# Fitting an antibody Fv to a Hymenobacteraceae acyltransferase

The binder covers a patch of helix, strand and loop on an acyltransferase from Hymenobacteraceae, where leucines and an isoleucine lie among polar and charged residues. All structures and binding outcomes here are computed predictions, and none comes from an experiment.

Target sequence: MKIIEPATTEQFEQYYRLRYQALREPWGQPEGSERLDDDASAIHAMLMNDAGEAVGVCRLHLNTLQEGQLRLMGIRKDQQGKQLGNKLIRYLEERARALGAERMTLEARDYAVNFYRRNGYEVVEKTYLLFGSIQHYRMAKQL

Starting antibody: VH: QVQLQESGPGLVKPSQTLSLTCSFSGFSLIDRNGIWGWIRQPSGKGLEWLAYIFNEEFLYYNPSLKSRLTISKDTSKNQVSLKITSVTAADTAVYFCARREGRFLAYWGQGTLVTVSS VL: DIQMTQSTSSLSASVGDRVTITCRASQRINNRLAWYQQKPGKAVKLLIYYASNLQSGVPSRFSGSGSGTDYTLTISSLQQEDFATYFCQQFSSSLVTFGQGTKLEIK

Structure prediction before any mutation:
């Protein structure tokens, strides 16, 4: 498996399709809800299998010169439970270090908190409720 | 190899806008999504940081000069630009562009002298 | 603001000498310090990052040391091409500040 940063129209189509399927569609959200206004300012990572299919997505942006933020981690349904999210986290953590970040933060969905703990993140605070149902927690890690 | 080259007007009259351009080459497609900055050095004085840019939504200015500075980046042209409005003699300096790697300035241009004079 | 002070503005030395240039921060910076070499008309060159790490392509006669607020750049055996001005820079805070520079002149 290989991680790329999407660059072509076709690569971004795969990227956003997987983001929608993993993070929006199961909660009945409309097509287009997977796109964020600040996506143009983020670094996007896509995990590709040997067949050239996207199996994982995540994005990184900088909150400050010292702090990065991971958002919108999504793993293709048939590939879940295989620790593929760890690969995306390590890639984007290294990318953040190369940009000068000393720490990483994220907003974890309640069911993903233990996954991020295994990756060295600690809960900082309870934050917001997405779609009226998904509790989020701010988590952080020193890089 | 990696190269940065500044270009500027050489001479600017007081109250005008100073415009600078940095052309860069030798960076990969991914590495062009990096942080560039501008630094200046008045004659016989130390270095003064002016601005950093990653993109239009992530940019930083030296607070003492913030109201007069505009930084921009055009990755399709491999260029970073800086504008300084309402210049005075205090803006006379050699102007450098630089590429940030991690948290330090790994690559610099040769600098371009700008003189503000009537 | 973290102020960086290089107390010596000019230093004279001969080829072969061991030279030490100092830099002091107004508060602790935890090794978040870089050293640069500046020659007239040439691109500024990064020498040392994180106080002691030698940048690729920099001769091994250059070294950095220090901790807390006090940092040094050492040239173990001065060469003709080392005639230059040397600046330290802190990157502990988001505000970038430099030392005033130390000009190394050949006797």

VH and VL mark the binder's heavy and light chains, each numbered sequentially rather than by an antibody scheme. Every mutant is compared with the reference, the best design so far.

## VH p.Asn33Lys and VL p.Phe91Ala

Problem: Is predicted binding stronger or weaker with these swaps?

Solution: Stronger, and this mutant becomes the reference. In CDR-H1, VH Asn33 only grazes target Arg95 and Leu99, whereas the lysine's backbone hydrogen-bonds to Arg95. VH Arg103 also gains a hydrogen bond to the backbone of target Gly100. VL position 91, in CDR-L3, has no lasting contact either way. The new bonds may explain the gain, but neither swap can be credited alone.

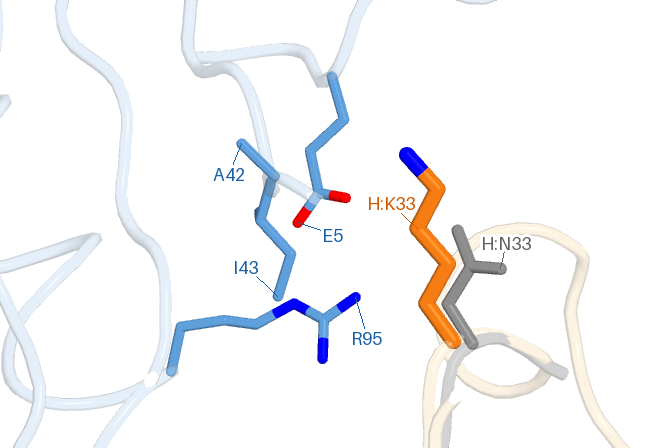
VH p.Asn33Lys, with the old side chain gray, the new one orange, and target Glu5, Ile43 and Arg95 blue. Here and below, any dashes link polar atoms that lie close in one sampled model; the discussion ignores those that don't recur across predictions.

## VH p.Ile35Leu

Problem: Does this mutant hold the target more tightly?

Solution: Seemingly not; its modelled grip loosens, so the reference stays. Isoleucine at this CDR-H1 position rests against Leu99 in the target's helix, while leucine meets target Leu65 instead. Both are hydrophobic, so shape probably makes the difference.

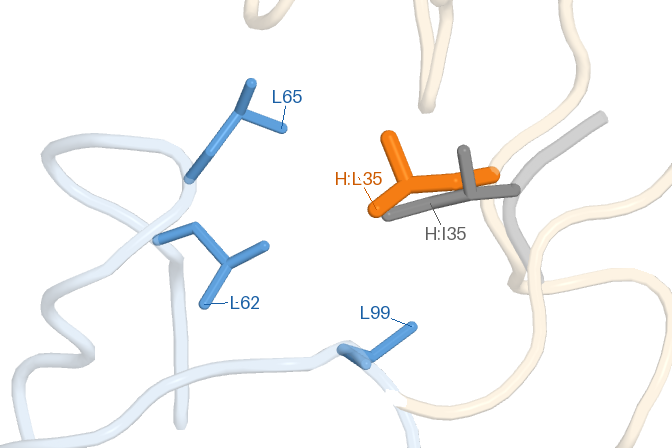
VH p.Ile35Leu with target Leu62, Leu65 and Leu99.

## VL p.Ser94Lys

Problem: Would this swap hurt how the binder sticks?

Solution: Yes, it is predicted to hurt, and serine stays. Both residues merely brush target Leu65 and Gln66 from CDR-L3, so the contacts do not explain the loss.

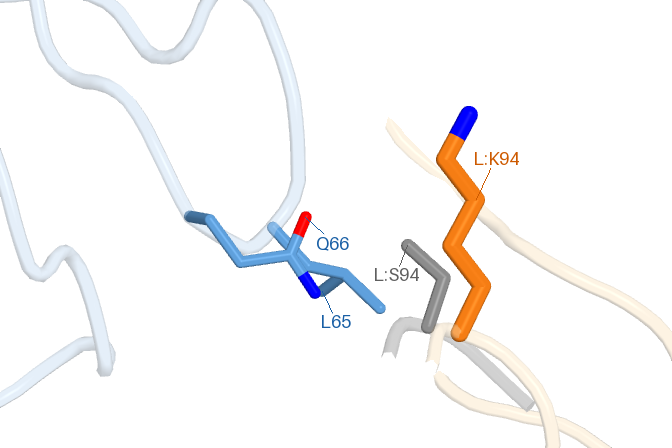
VL p.Ser94Lys with target Leu65 and Gln66.

## VH p.Lys33Trp

Problem: What is the expected outcome of this swap?

Solution: Probably much diminished binding, so lysine stays. VH Lys33 makes a backbone hydrogen bond to target Arg95, but the mutant cannot be placed reliably on the target. The bulky ring may be hard to accommodate.

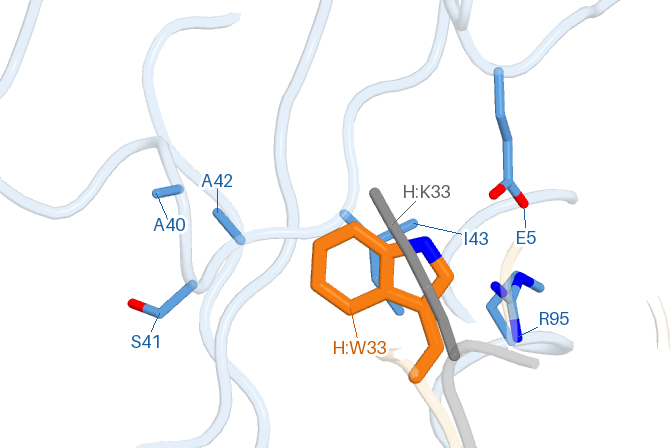
VH p.Lys33Trp with target Glu5, Ile43 and Arg95.

## VL p.Arg32Tyr

Problem: Which word fits this mutant's predicted binding, stronger or weaker?

Solution: Weaker, by a wide margin, and the swap is dropped. VL Arg32, in CDR-L1, lies against target Glu102 and forms a salt bridge with it. Neutral tyrosine cannot pair charges and hardly reaches the glutamate, which likely explains much of the loss. VH Arg103 also loses its bond to target Gly100.

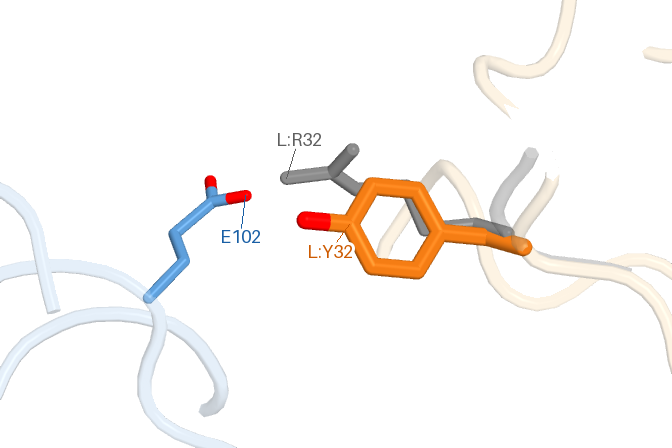
VL p.Arg32Tyr with target Glu102.

## VL p.Tyr50Phe

Problem: Does this swap tighten the binder's hold?

Solution: Seemingly not; the predicted grip stays similar, and the reference is unchanged. The CDR-L2 tyrosine only skims target Glu102, and phenylalanine makes no persistent contact. The hydroxyl appears to contribute little.

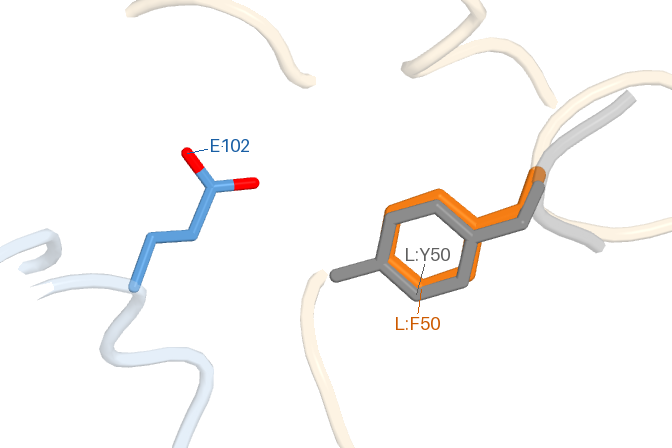
VL p.Tyr50Phe with target Glu102.

## VH p.Phe58Tyr and VL p.Ser92Asp

Problem: Would this pair harm binding?

Solution: Yes, severely in the prediction, and neither swap is kept. VH Phe58, in CDR-H2, nestles against target Leu62, Thr64 and Leu65, while VL Ser92, in CDR-L3, grazes target Gln66. The mutant has no dependable bound arrangement. Burying a hydroxyl near leucines or adding a negative charge could be costly, but the effects cannot be separated.

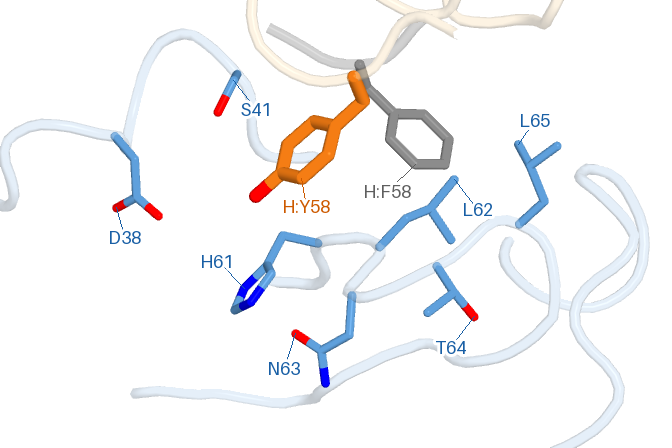
VH p.Phe58Tyr with target Leu62, Thr64 and Leu65.

## VH p.Ile35Leu and VH p.Arg103Tyr

Problem: What should we expect from these swaps together?

Solution: Far poorer predicted binding, so both are dropped. In the reference, VH Ile35 touches target Leu99, and VH Arg103, in CDR-H3, bonds to the backbone of target Gly100 and forms a salt bridge with Glu102. The mutant's placement is uncertain. Since the leucine alone hurts less, losing the arginine probably adds to the damage.

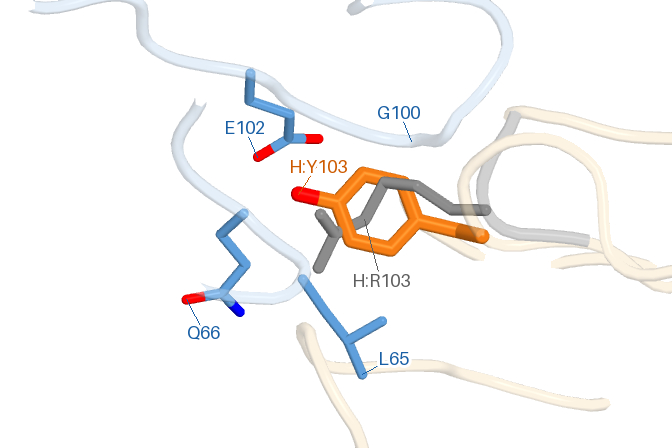
VH p.Arg103Tyr, laid onto the earlier design's pose, with target Gly100 and Glu102.

## VH p.Glu56Pro

Problem: Stronger or weaker: how does computed binding change?

Solution: Stronger, and the proline is carried forward. Neither residue makes steady contact with the target, and VH Lys33 even loses its backbone bond to target Arg95, so contacts do not account for the gain. Proline restricts the backbone and might steady CDR-H2.

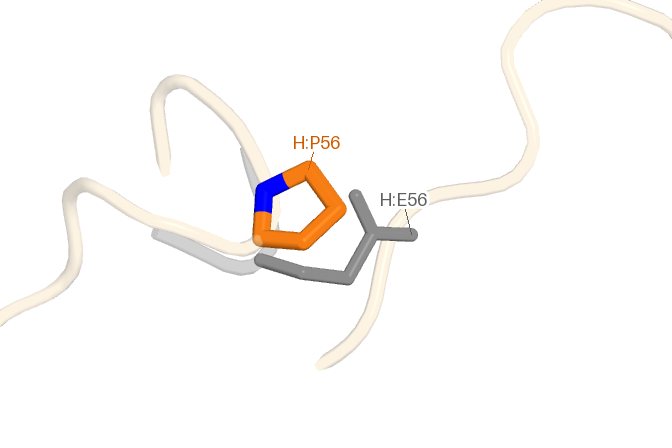
VH p.Glu56Pro, with no target residue close enough to draw.

## VH p.Leu29Tyr

Problem: Does this mutant grip the target more firmly?

Solution: Seemingly yes, by prediction, and it becomes the reference. The CDR-H1 leucine has no stable contact, whereas tyrosine lies along target Glu5, Pro6 and Ala7 and hydrogen-bonds to the Pro6 backbone. A flat ring with a polar tip plausibly suits this loop by offering both packing and a bond.

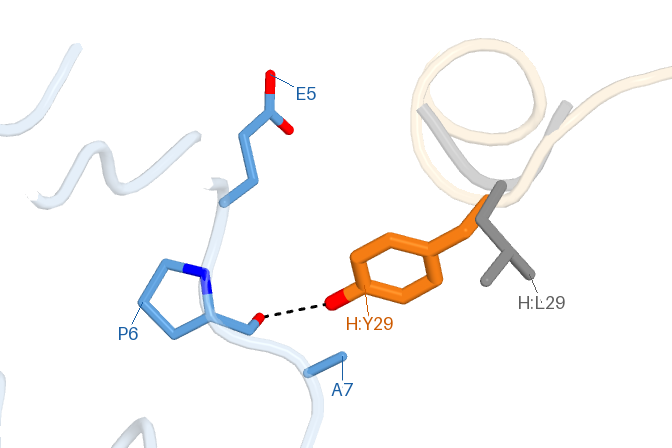
VH p.Leu29Tyr with target Glu5, Pro6 and Ala7.

## VH p.Lys33Trp and VH p.Glu101Val

Problem: Would these swaps make the binder stick less well?

Solution: Yes, a large loss is predicted, and the reference stands. VH Lys33 now forms a salt bridge with target Glu5, despite sitting near the positive Arg95. Tryptophan trades this for contact with target Ile43, and VH Tyr29 loses its contacts with target Glu5 and Pro6. VH position 101, in CDR-H3, scarcely meets target Ala98 either way. Tryptophan is the likelier cause, given its earlier result alone, though valine may contribute.

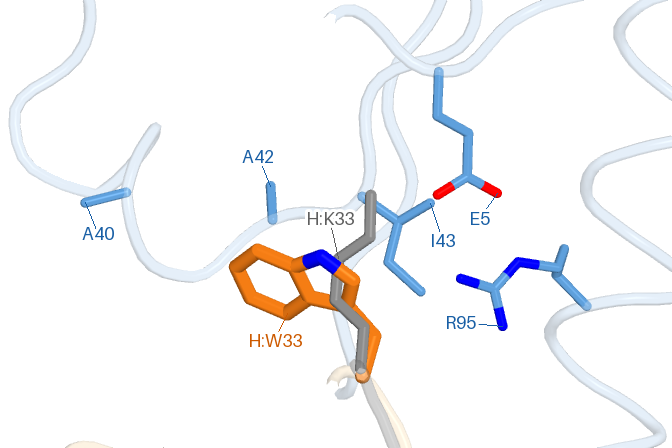
VH p.Lys33Trp with target Glu5, Ile43 and Arg95.

## VH p.Ile30Phe

Problem: What binding outcome is expected here?

Solution: Probably a steep decline, so isoleucine stays. From CDR-H1, VH Ile30 sits against target Glu5 and Arg95, with a backbone hydrogen bond to the latter. Phenylalanine keeps only the Glu5 contact, and VH Tyr29 parts from target Glu5 and Pro6. The larger ring may displace the binder's loop.

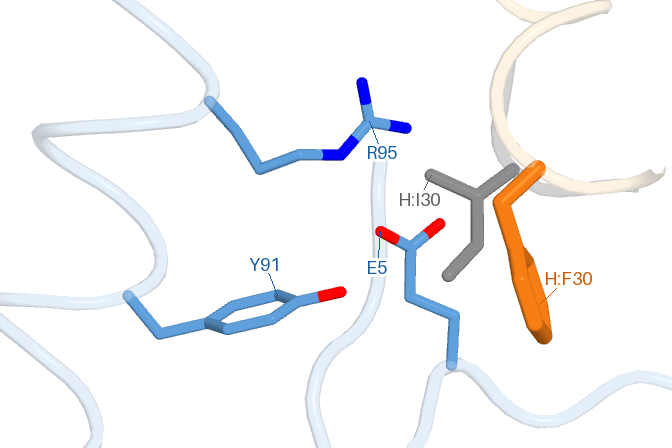
VH p.Ile30Phe with target Glu5, Tyr91 and Arg95.

## VH p.Asn55Ser

Problem: Is this mutant's modelled binding stronger or weaker?

Solution: Weaker, and asparagine is retained. Both residues touch target Ser41 from CDR-H2, but only asparagine hydrogen-bonds to its backbone; serine is perhaps too short. VH Tyr29 also loses contact with target Glu5. VH Lys33 is no longer near target Arg95, but any relief from repulsion seems insufficient.

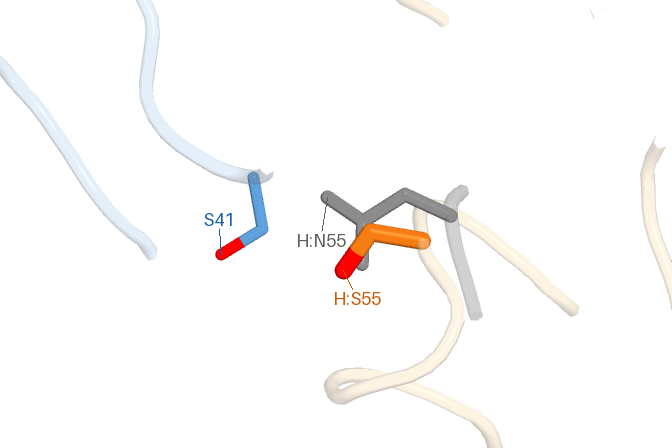
VH p.Asn55Ser with target Ser41.

## VH p.Phe54Leu and VH p.Glu57Arg

Problem: Do these swaps give a tighter hold?

Solution: Seemingly yes; predicted binding improves, and both CDR-H2 swaps are kept. VH Phe54 contacts target Ile43 and Leu99, whereas leucine meets target Leu62. VH Arg57 keeps the glutamate's contact with target Ser41 and adds Asp38. A positive side chain may suit that acidic neighbour, although no salt bridge is seen and neither swap is tested alone.

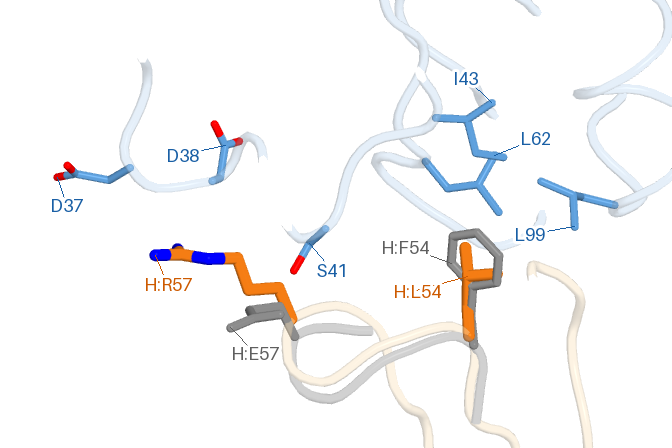
VH p.Phe54Leu and VH p.Glu57Arg with target Asp38, Ser41, Ile43, Leu62 and Leu99.

## The resulting design

This last mutant is the best overall, with far better predicted binding than the start. It carries p.Leu29Tyr, p.Asn33Lys, p.Phe54Leu, p.Glu56Pro and p.Glu57Arg in VH, and p.Phe91Ala in VL.

Final sequence: VH: QVQLQESGPGLVKPSQTLSLTCSFSGFSYIDRKGIWGWIRQPSGKGLEWLAYILNPRFLYYNPSLKSRLTISKDTSKNQVSLKITSVTAADTAVYFCARREGRFLAYWGQGTLVTVSS VL: DIQMTQSTSSLSASVGDRVTITCRASQRINNRLAWYQQKPGKAVKLLIYYASNLQSGVPSRFSGSGSGTDYTLTISSLQQEDFATYFCQQASSSLVTFGQGTKLEIK

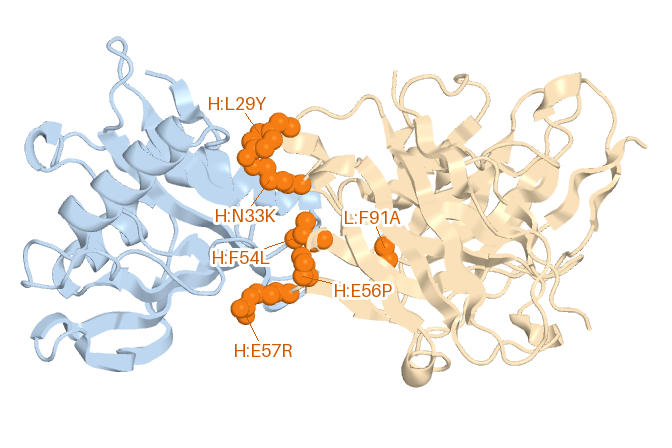
The final complex, with the target pale blue, the binder pale orange, and side chains that differ from the start as orange spheres.

## What this target wants

The predictions favor arginines at VL 32 and VH 103, both paired with target Glu102. Around target Glu5, Pro6 and Arg95, they favor tyrosine at VH 29, isoleucine at VH 30 and lysine at VH 33.

The target's leucines take hydrophobic partners in the best model: VH Ile35 on Leu99, VH Leu54 and Phe58 on Leu62, and VH Tyr52, Phe58 and Tyr60 on Leu65. Near target Ser41, the predictions favor a hydrogen-bonding asparagine at VH 55, followed by proline. VH Leu54 and Arg57 are supported only as a pair.

They argue against bulky aromatics at VH 30 and 33, lysine at VL 94, and replacing either arginine at target Glu102 with tyrosine. Even conservative swaps, such as leucine at VH 35 or serine at VH 55, are predicted to weaken binding.